# Recognizing an exposed strand on a molybdopterin oxidoreductase

An exposed β-strand poses a particular chemical problem. Its backbone offers hydrogen bonds that almost any partner strand could satisfy, so specificity must come from the surrounding side chains. On this target, a molybdopterin oxidoreductase or one domain of it, such a strand lay among a helix and loops that mixed nonpolar surface with positive charge.

Target sequence: MKVYRFTCIVCPLGCSIEVKVENGKIVDVTGHTCPRGQEWAIEEVTSPKRIVMSVVPVEGGALPTVSVKTAEPVPKDKIPKLMRFLAGLKLKAPIEIGRVVAEWEGIKIVATRGA

The starting minibinder, 86 residues long: GETINVAIDVDPEEGTATLYVVRRDENGNVEIFGPANVSDPEEAKEAFEEFLEQLDEDKGIDAEEIREQNPDAYEFMADAIREIQS

Backbone model:
């Protein structure tokens, strides 16, 4: 059983919502006061990880940017921090597709196009 | 100068995407604009254009400067969404 806790941002009440998941299914949702908060919490639990992709500057390439992605899905709550890391990334050509160009908190960042 | 990058996160199970614009100023301060949600790769370019126009109107961020710094952004976003959804 996994328990997920959220502070709902759908309304100014800021309810603490708890979602319990067992065998890949939601078995309980508590702490909400309206259907919108419930729907929001369910969406957060069912899609908690994302592949993050970005274009980042490259020096010496045919184009001024190259596209990169995380090699694995990352937790949604880490995305703002990861975006800040990627925003400071600057690469140098040549870059081969699939090359690991950086690593952040154990997550490899790979090029998705050549440069 | 400042840099302005385009970024996307994609839900690999639902195939939905969220677009962002990330601005880094000369002092290293980072500002993240978004989210803009896209569920169809064929709509990604239009959604991005609407997003850039909204940023220009609301925040005064020059849409042409974003396009200049990210000339392949449309192709990148469409391809990223298709790869996850296919």
């Amino acid at each position: 059983m996994k328990v997920y806790r959220f502070t709902c941002i759908v309304c100014p009440l800021g309810c603490s919502i708890e979602v319990k998941v067992e065998n890949g299914k939601i078995v309980d949702v508590t702490g909400h006061t309206c259907p919108r908060g419930q729907e929001w919490a369910i969406e957060e639990v069912t899609s908690p990880k994302r592949i993050v992709m970005s274009v980042v500057p490259v020096e010496g390439g045919a184009l001024p940017t190259v596209s990169v992605k995380t090699a694995e899905p990352v937790p949604k709550d880490k995305i703002p921090k990861l975006m800040r890391f990627l925003a400071g990334l600057k690469l140098k050509a040549p870059i081969e597709i699939g090359r690991v160009v950086a690593e952040w908190e154990g997550i490899k960042i790979v090029a998705t196009r050549g440069a | 100068g400042e840099t302005i990058n385009v970024a996307i996160d994609v839900d690999p199970e639902e195939g939905t995407a969220t677009l962002y614009v990330v601005r880094r100023d000369e002092n290293g301060n980072v500002e993240i604009f978004g989210p803009a949600n896209v569920s169809d790769p064929e709509e990604a370019k239009e959604a991005f254009e609407e997003f850039l126009e909204q940023l220009d109107e609301d925040k005064g961020i020059d849409a042409e400067e974003i396009r200049e710094q990210n000339p392949d952004a449309y192709e990148f976003m469409a391809d990223a969404i298709r790869e996850i959804q296919s």

All structures were generated by models, and their effects on binding were computed, not measured. Each design was made from, and compared with, the best so far, called the incumbent. Mutations always refer to the binder.

In the starting model, the binder's first strand paired with target I51, M53 and V55. Its second and third strands met the target helix around M83, while its third helix covered target M53 and reached target R113.

## The sheet and the target strand

The R24H/V30Q design gave a predicted loss and was set aside. Binder R24 had rested against target G88, while binder V30 had touched target R84 and A87 and made a backbone hydrogen bond to that arginine. The variant could not be placed with confidence, so its contacts were unknown. A polar amide may have suited the helix face less well than valine, but the two mutations could not be separated.

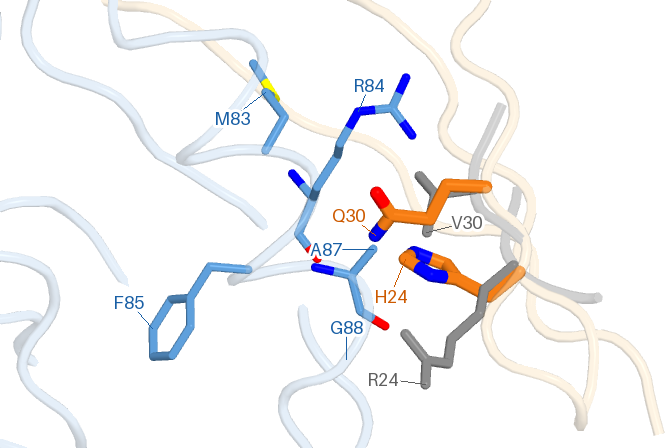
R24H/V30Q laid onto the earlier pose near target M83, R84, A87 and G88, with old side chains gray, new ones orange and target residues blue. The close-ups each come from a single predicted structure, whose polar contacts are dashed; the discussion ignores those that don't recur across predictions.

With I8A, predicted affinity was higher. Isoleucine had both packed against target M53 and hydrogen-bonded to it through the backbone; alanine kept only the backbone bond. Other contacts also disappeared, including the salt bridge from binder D11 to target R50, so the contacts did not readily explain the gain. A smaller side chain may have eased crowding beside the methionine. I8A entered the incumbent.

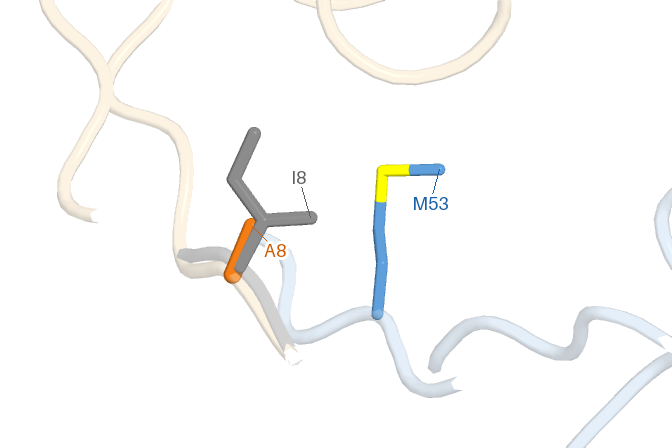
I8A beside target M53.

## The third helix and its preceding loop

R82M left predicted binding about the same and was not kept. Binder R82 had sat near target R113, a like charge, whereas methionine made no lasting contact. The salt bridge from binder E75 to that target arginine also vanished, perhaps offsetting any relief of repulsion.

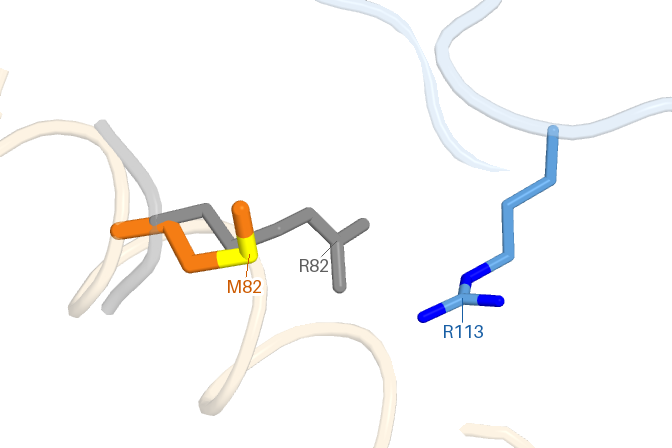
R82M near target R113.

D72N was expected to enhance affinity. Aspartate had hydrogen-bonded to target T65; asparagine kept that bond and also packed against target V55 and T65, while binder A80 regained contact with target M53. A neutral amide costs less to withdraw from water than a carboxylate, which plausibly let the loop settle against the valine. The mutation was carried forward.

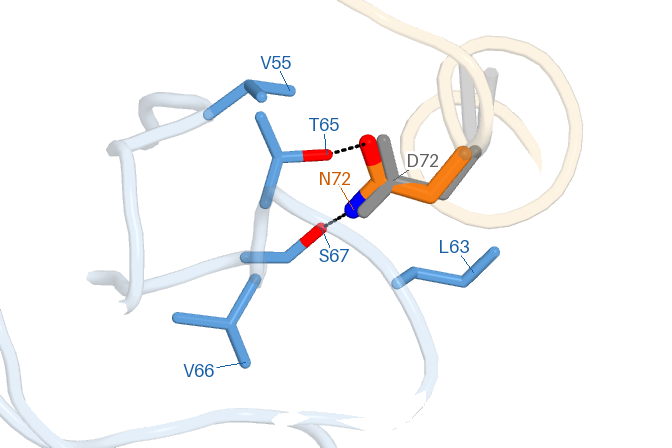
D72N among target V55, T65, V66 and S67.

## The margins of the interface

E13Q/V30L produced a large predicted loss and was dropped. Binder E13 had only grazed target K2, whereas binder V30 had lain on target R84 and A87. No reliable pose emerged for the variant. Leucine is nonpolar like valine, so size or branching may have mattered at position 30, although the charge removed at position 13 could also have contributed.

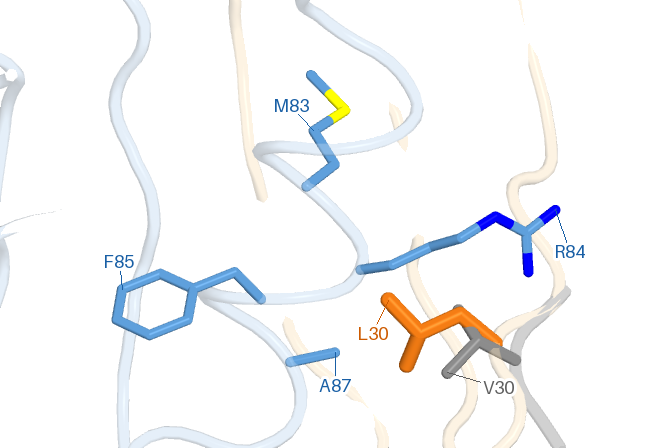
V30L laid onto the earlier pose beside target M83, R84 and A87.

Predicted binding was stronger for T18S/E68R, which became the incumbent. Neither original residue had a persistent target contact. Afterwards, binder S18 just brushed target R50 and binder R68 still had no regular partner. The contacts explained little, and neither mutation could be credited alone.

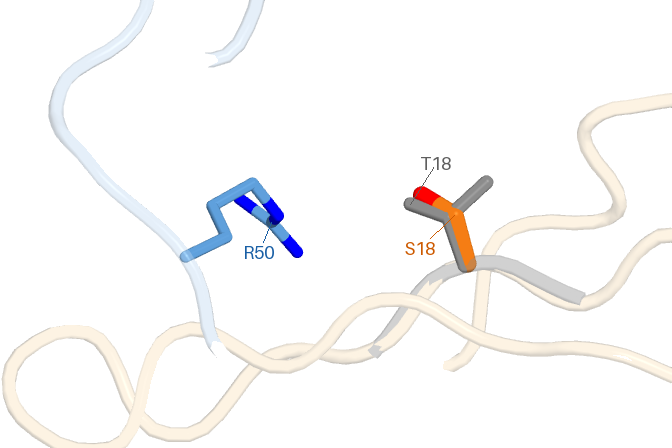
T18S near target R50, with the old binder laid onto the new pose.

E75S made no appreciable difference to predicted affinity, and glutamate stayed. It had packed against target R113 and formed a salt bridge with it, while serine scarcely reached the arginine. The ion pair was apparently dispensable here, as can happen when water competes well for both charges.

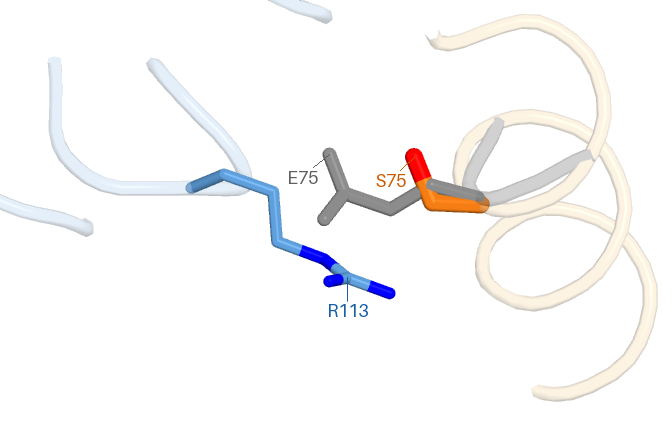
E75S near target R113, with the old binder laid onto the new pose.

## The paired strand and its neighbors

For A8L/V10A, predicted affinity was far lower, and the pair was rejected. Both positions kept their backbone bonds, to target M53 and I51 respectively, and leucine added packing against the methionine. Binder N72, however, lost its contact with target V55 and its hydrogen bond to target T65. Bulk at position 8 may have displaced the binder, consistent with the I8A result, but shrinking binder V10 could also have been costly.

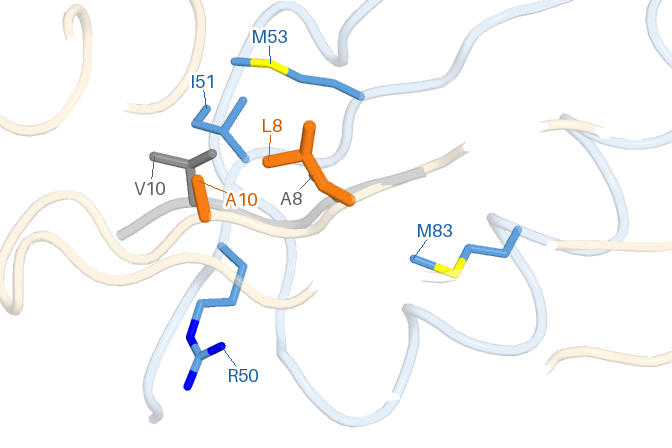
A8L/V10A near target R50, I51, M53 and M83.

P12K/V22T brought a predicted gain and was adopted. Lysine lightly touched target I51, where proline had made no regular contact, and threonine skimmed target M83 and A87 much as valine had. The clearer changes lay elsewhere: binder N5 gained a hydrogen bond to the backbone of target V55, binder N72 bonded to target S67, and binder I32 met target R84. Despite some lost packing, this suggested a favorable adjustment of the whole pose.

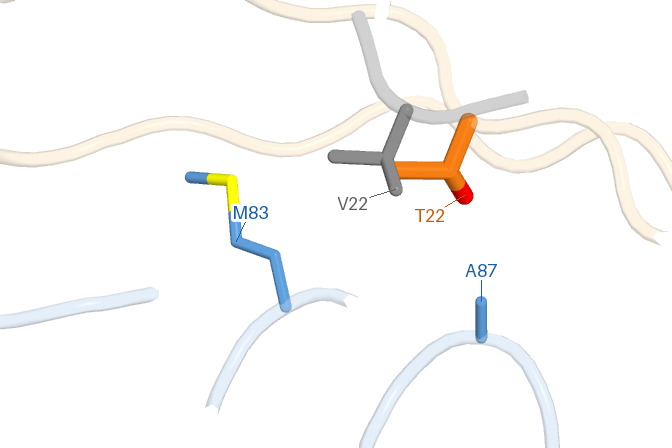
V22T beside target M83 and A87.

V10Q/F76V was expected to reduce affinity sharply and went no further. Glutamine kept the backbone bond to target I51 and added packing there. Valine touched target M53, S54 and V55, as phenylalanine had, and also target S67. Yet binder N5 and N72 both stopped packing on target V55. A small side chain can touch the same neighbors as a ring while filling less space, which may have mattered alongside the polar replacement at position 10.

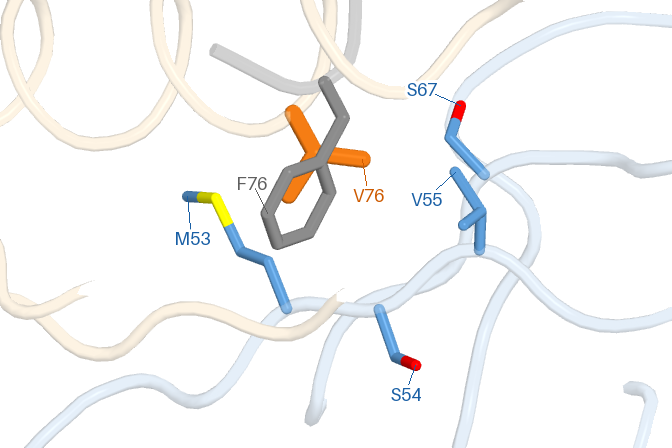
F76V against target M53, S54, V55 and S67, with the old binder laid onto the new pose.

The reversion T22V was neutral for predicted binding, so threonine remained. These similarly shaped residues both made only glancing contact with target M83 and A87, although with valine binder R24 regained packing on target A87. This pointed to P12K as the likelier source of the earlier gain.

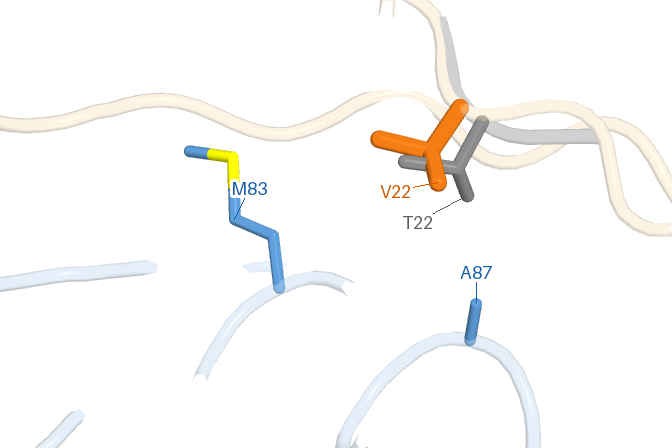
T22V beside target M83 and A87.

## The surfaces flanking the strand

Predicted binding was much weaker with Q69K/E83K, which was discarded. Position 69 stayed marginal, near target T65 and now P64. Binder E83 had lain against target I51, M53 and K69, forming a salt bridge with that lysine; its replacement only grazed target I97 and T112. Binder N5 and N72 also lost contacts with target V55. Charge reversal beside target K69 was the more evident explanation, though it was not tested alone.

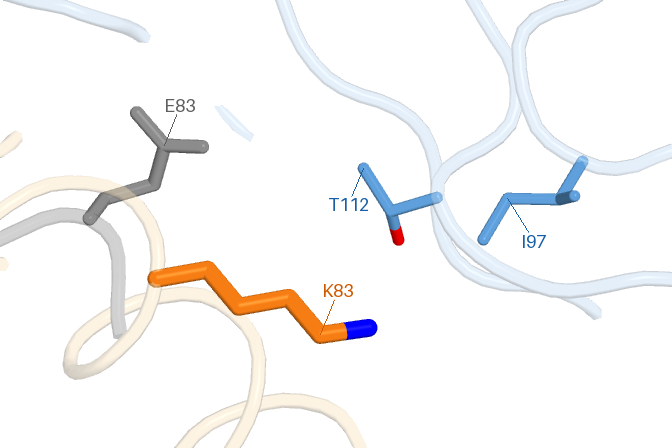
E83K near target I97 and T112, with the old binder laid onto the new pose.

N5D/F76L also incurred a large predicted loss, leaving the incumbent in place. Aspartate still packed on target V55 but lacked asparagine's hydrogen bond to its backbone, and a carboxylate cannot donate such a bond. Leucine retained phenylalanine's neighbors, target M53, S54 and V55, while binder N72 lost its bond to target S67. The new charge, the missing ring or both may have been responsible.

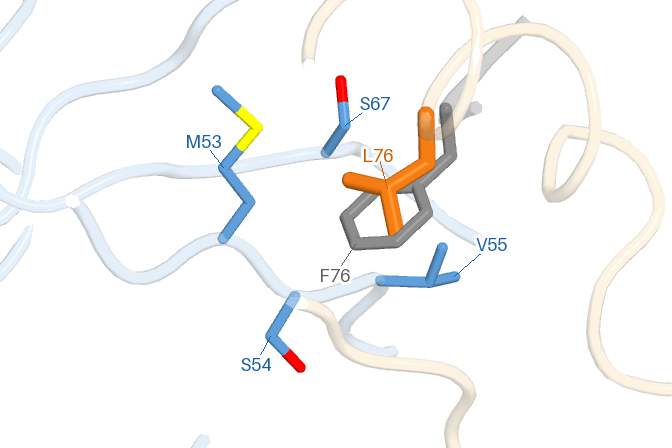
F76L against target M53, S54, V55 and S67, with the old binder laid onto the new pose.

The R24Q/N70M design had far lower predicted affinity and was not retained. Glutamine only skimmed target A87 and G88, where arginine had packed on the glycine. Methionine preserved asparagine's contact with target V55, but the adjoining loop loosened: binder P71 left target P64, and binder N72 lost its contacts with target V55 and S67. Either flank could have accounted for the result.

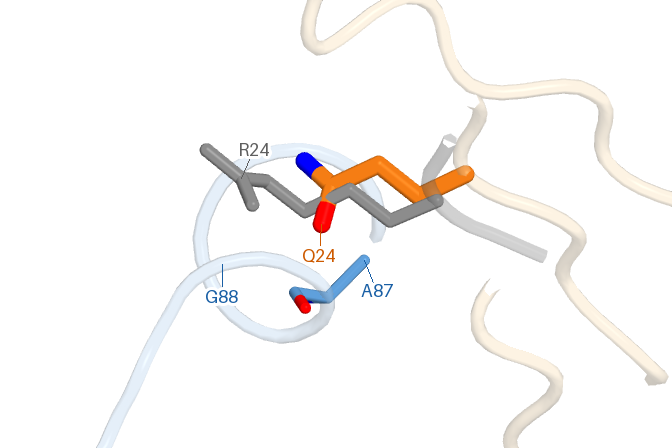
R24Q near target A87 and G88.

## Around target V55 and S54

V6I left predicted affinity essentially unchanged and was not adopted. Isoleucine maintained the backbone bond to target V55 and added side-chain packing there. Both residues are β-branched and suit a strand, and the extra carbon apparently contributed little.

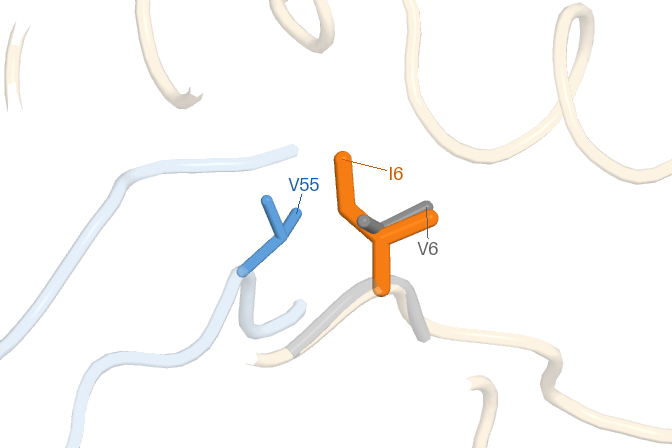
V6I beside target V55.

F76Y caused a large predicted loss, so phenylalanine stayed. The original ring had covered target M53, S54 and V55. Tyrosine kept only the valine among these and instead met target V66, S67 and R113, while binder N5 lost its hold on target V55. Since only a hydroxyl had been added, the site probably lacked room or a suitable partner for it, forcing the ring to move.

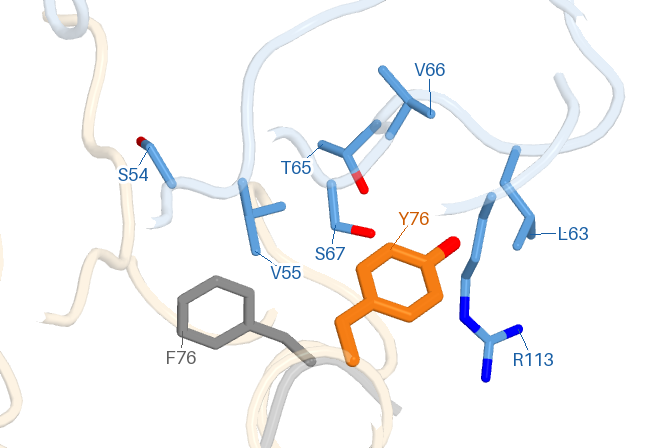
F76Y among target S54, V55, V66, S67 and R113.

With N5Y, predicted binding held level and the incumbent stood. Tyrosine gave up the hydrogen bond to the backbone of target V55 but packed on target V55, P57 and T65. Broader packing may have compensated, so that bond was evidently not essential.

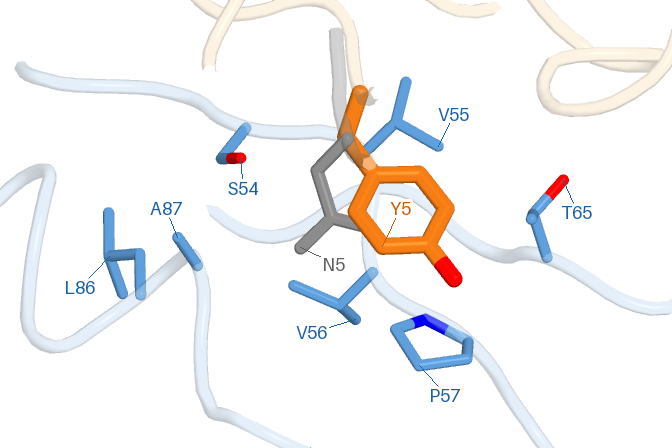
N5Y near target V55, P57 and T65.

A7F/E83D was expected to reduce affinity greatly and was rejected. Phenylalanine extended alanine's contact with target S54 to target M83 and L86. Aspartate, one methylene shorter than glutamate, lost both the salt bridge to target K69 and the packing on target I51 and M53. Binder N72 also parted from target V55 and lost its bond to target T65. Insufficient reach at position 83, crowding at position 7 or both could explain the loss.

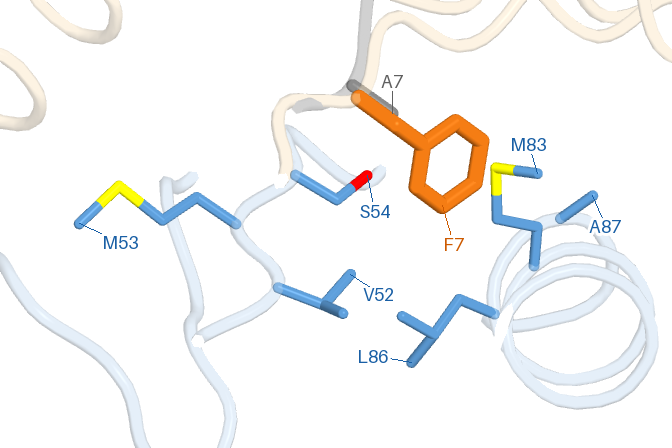
A7F near target S54, M83 and L86.

## The assembled interface

The best design overall carried I8A/P12K/T18S/V22T/E68R/D72N. Its predicted binding was far stronger than that of the starting design, and its interface was modelled with confidence.

Final sequence: GETINVAADVDKEEGTASLYVTRRDENGNVEIFGPANVSDPEEAKEAFEEFLEQLDEDKGIDAEEIRRQNPNAYEFMADAIREIQS

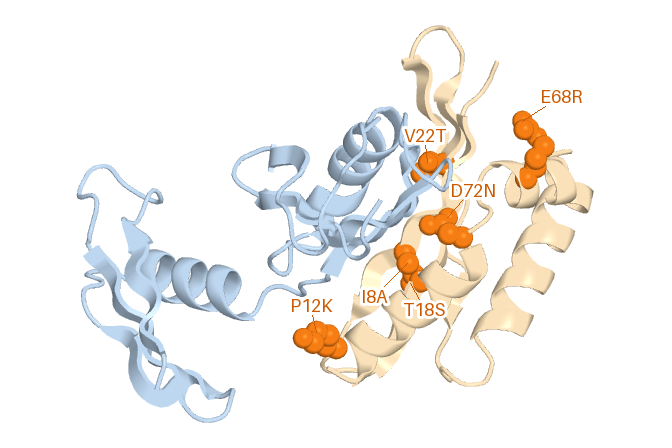
The final complex, with the target pale blue, the binder pale orange and side chains that differ from the start as orange spheres.

The predictions favored a binder whose positions 6, 8 and 10 paired through the backbone with target V55, M53 and I51, with binder D9 and D11 meeting target R50. Single mutations gave the firmest side-chain guidance: a small alanine at position 8, a neutral asparagine at 72 beside target V55, T65 and S67, and phenylalanine without a hydroxyl at 76.

Paired mutations supported more tentative preferences. They argued for keeping a glutamate long enough to reach target K69 at position 83, alanine at 7, valine at 10, and the binder's R24 and V30 against the target helix. Lysine at 12 and the S18/R68 pair were favored for less clear reasons. Positions 5, 6, 22, 75 and 82 each tolerated a substitution, and the salt bridge from binder E75 to target R113 seemed optional.

The changes to avoid, on these predictions, were added bulk at positions 7 and 8, replacement of binder F76, and shortening or charge reversal of binder E83. New contacts were a poor guide on their own, since several designs gained them while loosening binder N72 from the target and had much lower predicted affinity.